Substitutions in a minibinder against a bacterial GAF domain-containing protein

The starting design is an 89-residue minibinder with both helix and strands, and it has no reliable placement on its target, a bacterial GAF domain-containing protein. All structures and binding effects here come from computation, not measurement.

Target sequence: MAEELTFISGSKEEQYLSLLPQVRSLIEGEVDLVANLANVAAALKEAFDFFWVGFYLVKQDQLVLGPFQGPVACTRIRKGKGVCGTAWQEGATLLVPDVEVFPGHIACSSLSRSEIVVPLIKDGEVWGVLDIDSDLLNFFDETDRKYLEEMCGYLSK

Starting binder: MSEEVREIMRRIIEREIREIVEQLERRGIRDFTIEPMVEDDKLVFEVKYRRPGKSRWRFANMPLNPEELSPEEREALREFLEYYRELSR

Here is the predicted structure of the unmutated complex.
Amino acid sequence: MAEELTFISGSKEEQYLSLLPQVRSLIEGEVDLVANLANVAAALKEAFDFFWVGFYLVKQDQLVLGPFQGPVACTRIRKGKGVCGTAWQEGATLLVPDVEVFPGHIACSSLSRSEIVVPLIKDGEVWGVLDIDSDLLNFFDETDRKYLEEMCGYLSK
Amino acid sequence: MSEEVREIMRRIIEREIREIVEQLERRGIRDFTIEPMVEDDKLVFEVKYRRPGKSRWRFANMPLNPEELSPEEREALREFLEYYRELSR
Repeated sequence: MAEELTFISGSKEEQYLSLLPQVRSLIEGEVDLVANLANVAAALKEAFDFFWVGFYLVKQDQLVLGPFQGPVACTRIRKGKGVCGTAWQEGATLLVPDVEVFPGHIACSSLSRSEIVVPLIKDGEVWGVLDIDSDLLNFFDETDRKYLEEMCGYLSK
Repeated sequence: MSEEVREIMRRIIEREIREIVEQLERRGIRDFTIEPMVEDDKLVFEVKYRRPGKSRWRFANMPLNPEELSPEEREALREFLEYYRELSR
């Protein structure tokens, strides 16, 4: 049987606090990276109604599309380009309230309005990013940054 | 907190709620509530909503974007947040 996740009613923070130990358990029980990325994307999609949630992985000189939930997306992104490429270049989470005013924004979907990108970092090296888009402006705040960074830490252990 | 600050903040909150409502309605979302609150020294709008055809309620925290405020509004926000901090002691 597939693992079953429990999703609670409550504030955004309460939902993250409920979800994080469940996601950690899923990751600890699986050694395959692609499987874990796929399950994390699915868990986040179900919990928070994100328009798009997925991973891009560093392969040589590009971010290449990994597991995701949502509409068809760009397959390759160069370092320093768009929100994802900039998060990779800076090694830091970017929280973008309005993608249409982000310098160098790459519009993979015309319905995306706000975005958060969290780099996946191991031993000081970025090996990928978690990318989340909303079709609503200003959808993400510091609660998302805090818990998504913690969740991404599980993937880099 | 002065009456002037209270009136400015009321206008900011009403404007932000109106803008949130407009974007939700543009996406066909008719079932929602919006609650302003102060969290981590920021004015945040907690939005509980349900998309058409979906049964589960979802939550978003939409922080006020201070870059869209006039200097007068930013000063009122600063005073409002200070007042709220004092009340929460």

The first design makes p.Glu46Ser in the binder's second strand, where the glutamate has no assignable partner. Set against the target, it shows a predicted loss in affinity. The placement stays uncertain, so contacts cannot explain why, and the starting design remains the current lead.

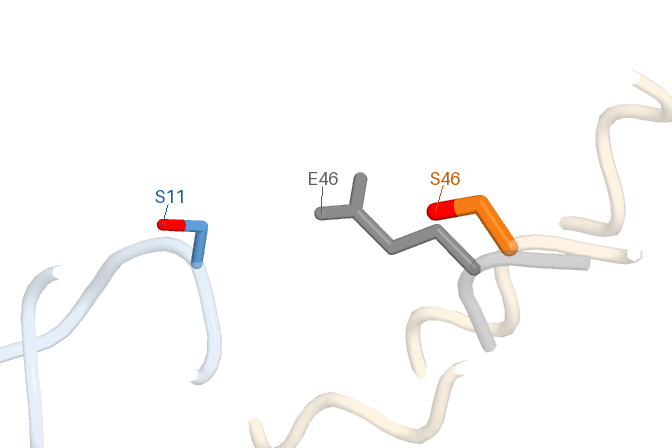
Binder p.Glu46Ser near target Ser11, with the old side chain gray, the new one orange and target residues blue. These views use one predicted model apiece and draw its polar contacts as dashes; the text follows the consensus of the predictions, so the two can differ.

Next, p.Gln23Phe + p.Lys42Tyr changes the first helix and second strand, again with no established contacts to replace. The pair is classed as affinity-reducing in the prediction. No dependable pose emerges, and the two effects cannot be separated.

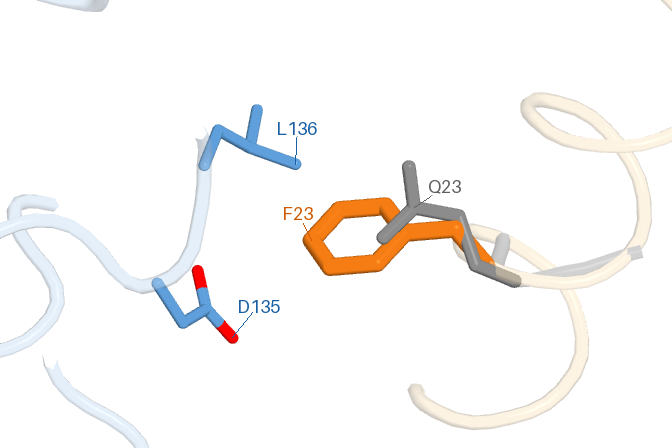
Binder p.Gln23Phe near target Asp135 and Leu136, with the old binder laid onto the new pose.

In the third strand, p.Arg58Trp + p.Phe59Tyr replaces two neighbors whose partners are likewise undefined. Carrying both, the binder is greatly improved in predicted binding and becomes the current lead. It now has a defined pose, with Trp58 against target Ala47, Phe48 and Asp49, and Tyr59 against target Gly10 and Ser11. Aromatic rings with polar groups plausibly suit this partly polar surface, though neither substitution can be credited alone.

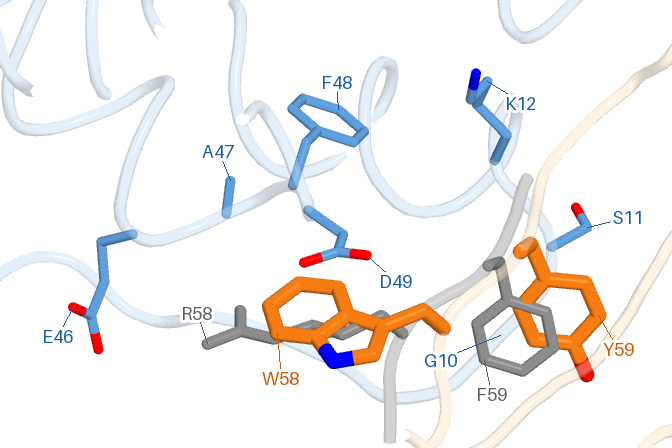
Binder p.Arg58Trp + p.Phe59Tyr with target Gly10, Ser11, Ala47, Phe48 and Asp49.

The substitution p.Glu68Lys reverses a loop charge that has no lasting target contact. If it is introduced, the predicted verdict for binding is improvement, and it joins the current lead. Lys68 has no steady partner either, but binder Glu39 no longer sits close to target Asp141. Reduced repulsion from this acidic site is a possible, indirect explanation.

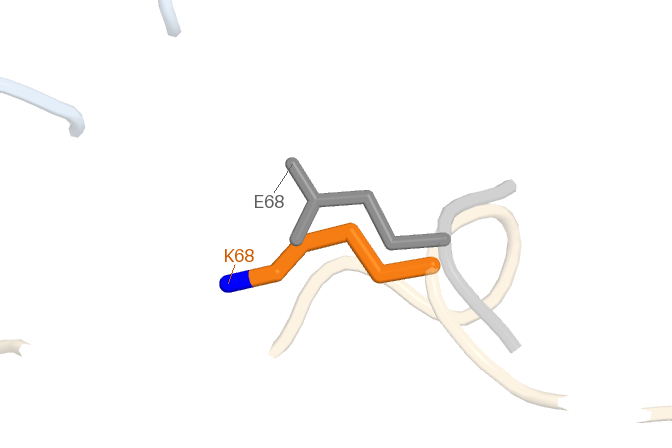
Binder p.Glu68Lys, with no target residue near enough to draw.

With p.Gln23Leu + p.Ala60Leu, two contact residues change. Gln23 rests on target Leu136 and Leu137 and hydrogen-bonds to the latter's backbone, while Ala60 touches target Phe139. The design shows a large computed loss in affinity and no longer docks reliably. A missing hydrogen bond, crowding at position 60, or both could be responsible.

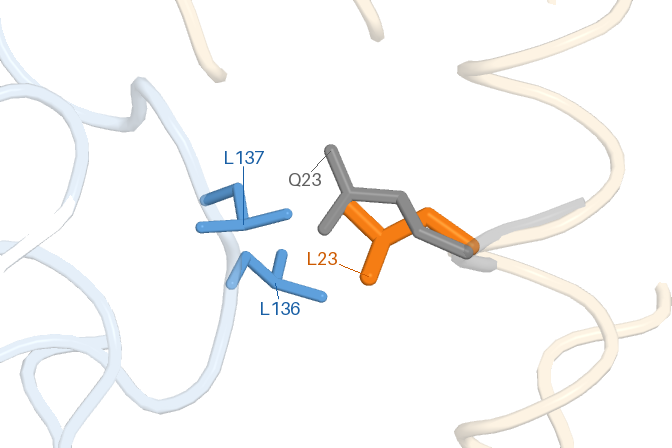
Binder p.Gln23Leu near target Leu136 and Leu137, with the variant laid onto the earlier pose.

In p.Pro63Ile, the outgoing third-strand proline lies against target Asn138 and Asp141 and makes a backbone hydrogen bond to Asn138. The prediction classes this as strongly affinity-reducing. The pose becomes uncertain, perhaps because a branched side chain cannot reproduce proline's compact shape and backbone restraint.

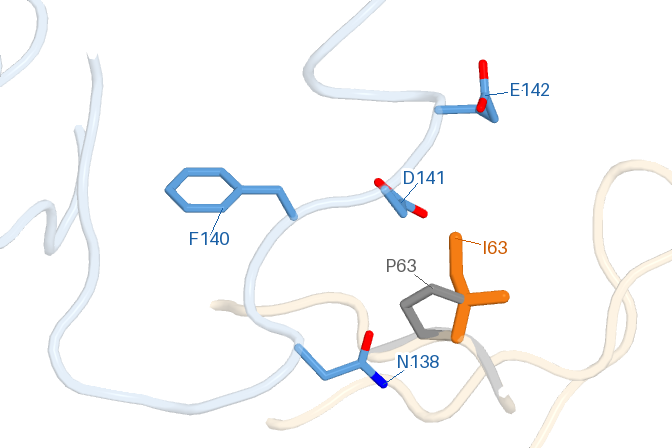
Binder p.Pro63Ile with target Asn138, Phe140, Asp141 and Glu142.

The pair p.Gln23Pro + p.Arg27Ile alters the first helix. Gln23 contacts target Leu136 and Leu137, and Arg27 hydrogen-bonds to the target Asp135 backbone while lying near the like-charged target Arg113. Relative to the current lead, predicted binding is severely impaired, with no clear placement left. Proline may distort the helix, and both side-chain hydrogen bonds are forfeited, but the causes are not isolated.

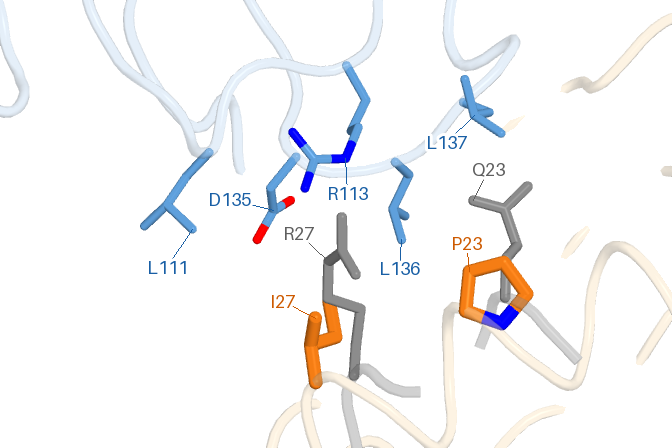
Binder p.Gln23Pro + p.Arg27Ile with target Arg113, Asp135, Leu136 and Leu137.

In the first strand, p.Glu39Lys replaces a glutamate that currently has no steady target contact. The expected verdict for binding is improvement, making this the current lead. Lys39 forms a salt bridge with target Glu13, so the gain probably comes from matching an acidic neighbor with a positive charge.

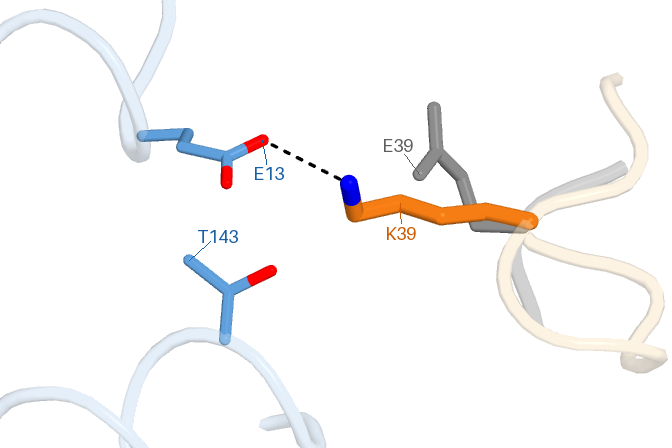
Binder p.Glu39Lys with target Glu13 and Thr143.

With p.Pro63Ser, a small polar residue replaces the proline touching target Asn138 and Asp141. The design shows a modelled loss in affinity. Serine keeps the backbone hydrogen bond to Asn138 but loses the packing on both residues, suggesting that the ring itself contributes.

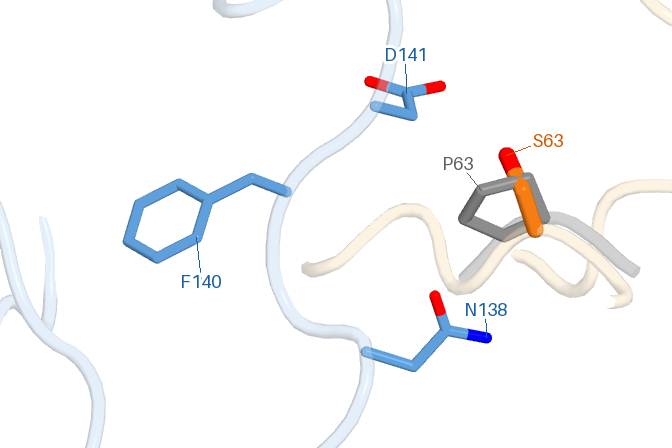
Binder p.Pro63Ser with target Asn138, Phe140 and Asp141.

The substitution p.Tyr49His changes a second-strand tyrosine that hydrogen-bonds to target Asp49 and nestles among that residue, Leu136 and Phe139. It is predicted to be strongly affinity-reducing. The binder loses its defined pose, likely because the shorter histidine cannot span both the polar and hydrophobic partners.

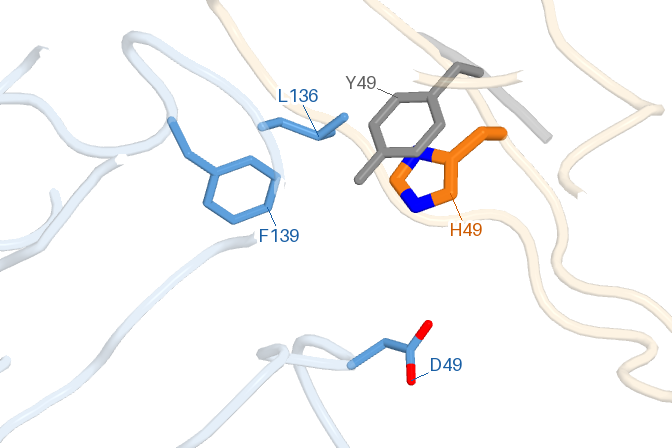
Binder p.Tyr49His with target Asp49, Leu136 and Phe139.

Next, p.Trp58Lys exchanges the ring lying on target Phe48 and Asp49 for a flexible, positive side chain. Carrying it, the binder is impaired in predicted binding. Lys58 still touches both and hydrogen-bonds to the backbone of target Glu46 and Ala47. However, binder Arg56 loses its bond to Ala47, and binder Lys42 its salt bridge to target Glu142. Lysine may compete with Arg56 while covering less surface than tryptophan.

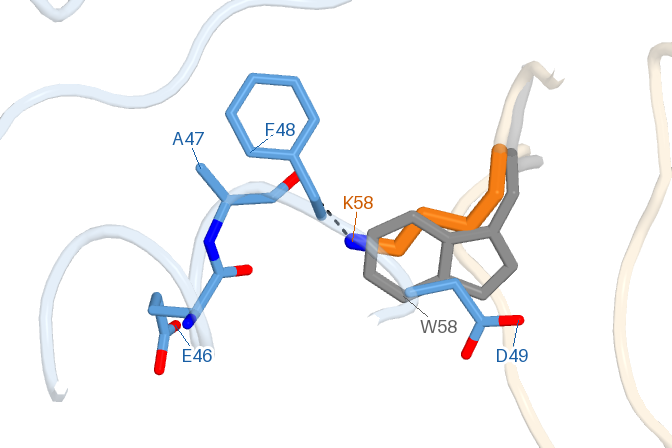
Binder p.Trp58Lys with target Glu46, Ala47, Phe48 and Asp49.

In p.Asn61His, the original third-strand asparagine sits against target Asp141. With histidine introduced, the computed verdict is major impairment. His61 touches target Lys12 instead, the Lys39 bridge to target Glu13 disappears, and binder Tyr49 leaves target Leu136. The larger ring appears to shift the interface.

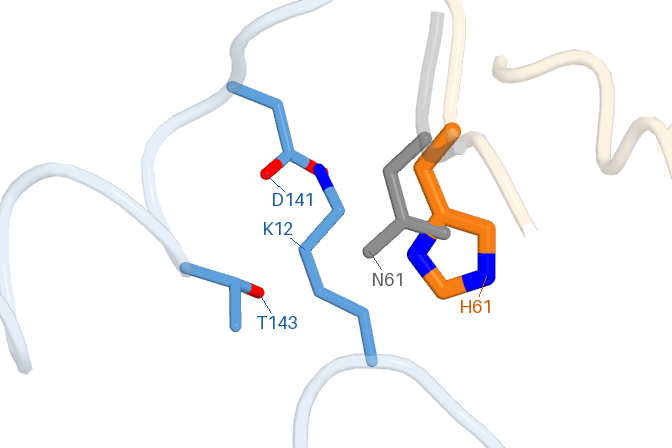
Binder p.Asn61His with target Lys12, Asp141 and Thr143.

The substitution p.Ala60Tyr puts an aromatic ring where a methyl group meets target Phe139. The result is a large predicted loss in affinity. Tyr60 reaches target Leu136, Asn138 and Phe139, but binder Leu24 comes off Leu136, and binder Lys39 and Lys42 lose their salt bridges. The added bulk probably gains local contact at the expense of overall fit.

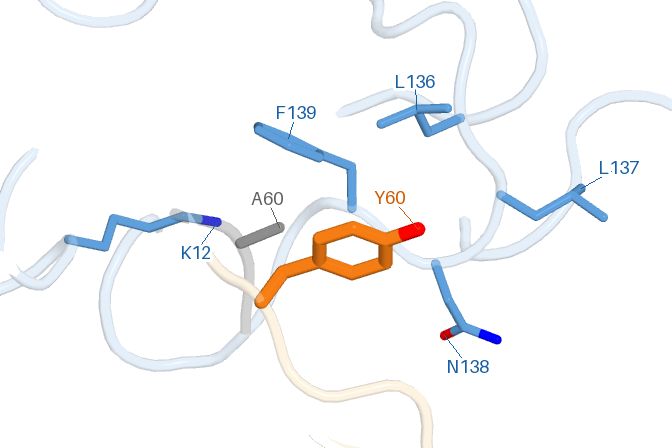
Binder p.Ala60Tyr with target Leu136, Asn138 and Phe139.

With p.Arg51Leu, a hydrophobic residue replaces a loop arginine that forms salt bridges with target Asp49 and Asp135. The modelled effect is strongly affinity-reducing. No settled pose remains, consistent with this charge anchoring the loop between the two carboxylates.

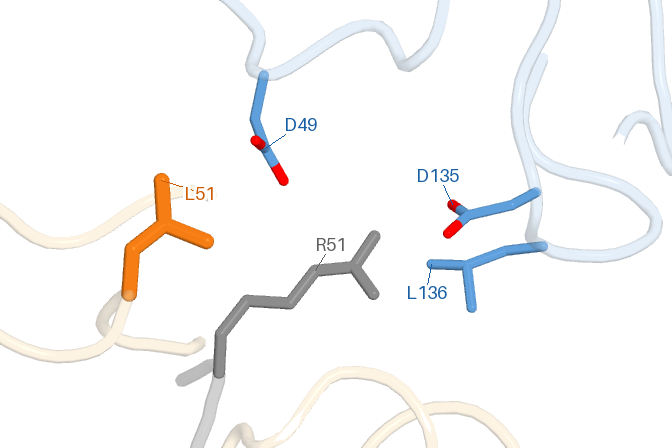
Binder p.Arg51Leu with target Asp49, Asp135 and Leu136.

Nearby, p.Arg56Val changes a loop arginine that hydrogen-bonds to the backbone of target Glu46 and Ala47. Compared with the current lead, expected binding is greatly impaired. Val56 makes no lasting contact, although binder Trp58 picks up target Ala47. Valine presumably lacks the reach and side-chain donors to engage the end of this target helix.

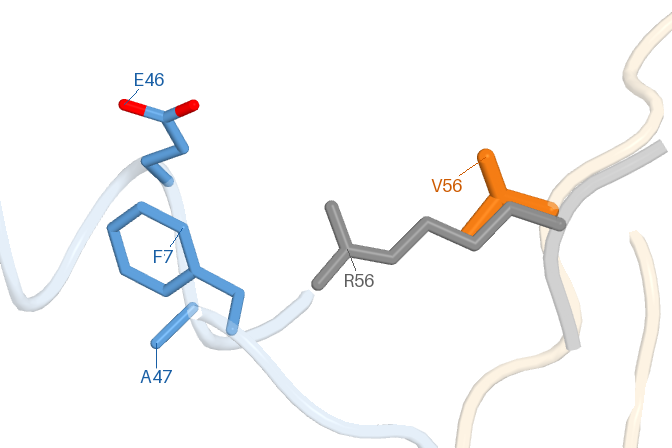
Binder p.Arg56Val with target Phe7, Glu46 and Ala47.

In p.Pro63His, an imidazole takes the place of the ring resting on target Asn138 and Asp141. The predicted verdict is severe impairment. His63 keeps Asp141 but loses both the packing and the hydrogen bond to Asn138, and binder Lys42, Tyr49 and Asn61 lose contacts too. With isoleucine and serine also falling short, proline's shape seems to matter, and larger replacements cost most.

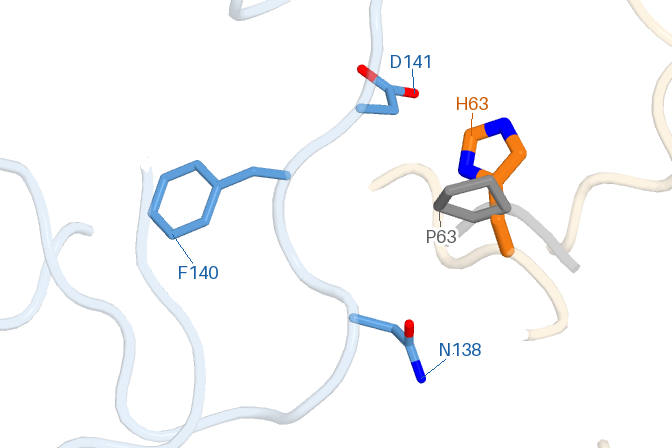
Binder p.Pro63His with target Asn138, Phe140 and Asp141.

On its own, p.Ala60Leu enlarges the alanine facing target Phe139. This design shows a large computed loss in affinity. Leu60 still meets Phe139, but binder Lys39 and Lys42 lose their salt bridges, and binder Tyr49 parts from target Leu136. As with tyrosine, the likely problem is too little room.

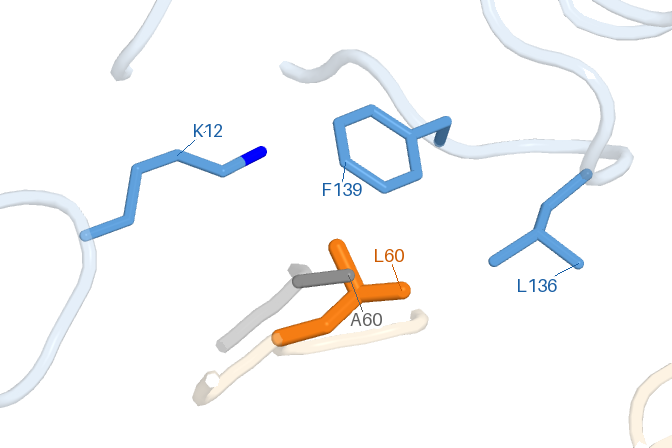
Binder p.Ala60Leu with target Lys12, Leu136 and Phe139.

The best design overall carries p.Glu39Lys + p.Arg58Trp + p.Phe59Tyr + p.Glu68Lys. It is predicted to bind far better than the start, with a confidently modelled interface.

Final binder: MSEEVREIMRRIIEREIREIVEQLERRGIRDFTIEPMVKDDKLVFEVKYRRPGKSRWWYANMPLNPEKLSPEEREALREFLEYYRELSR

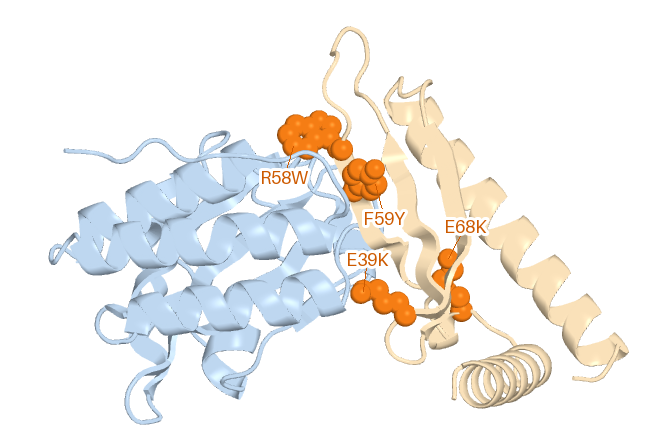
The final complex, with the target pale blue, the binder pale orange and side chains that differ from the start as orange spheres.

For this target, the predictions favor a closely fitted third strand on the binder. That means Trp58 over target Phe48 and Asp49, Tyr59 (tested only as part of a pair) by target Gly10 and Ser11, a small Ala60 against target Phe139, Asn61 at target Asp141, and a compact Pro63 at target Asn138. Binder Tyr49 links target Asp49 to the hydrophobic Leu136 and Phe139, while binder Gln23, Leu24 and Met62 also cover Leu136.

Around that core, they favor positive side chains: binder Arg51 between target Asp49 and Asp135, Arg27 at target Asp135, Lys39 at target Glu13, Lys42 at target Glu142, and Arg56 on the backbone of target Glu46 and Ala47. Lysine is also preferred to glutamate at binder position 68, without direct contact. They argue against adding bulk at binder positions 60, 61 and 63, shortening Tyr49, or making Arg51 or Arg56 hydrophobic, and against any new local contact that unseats existing ones.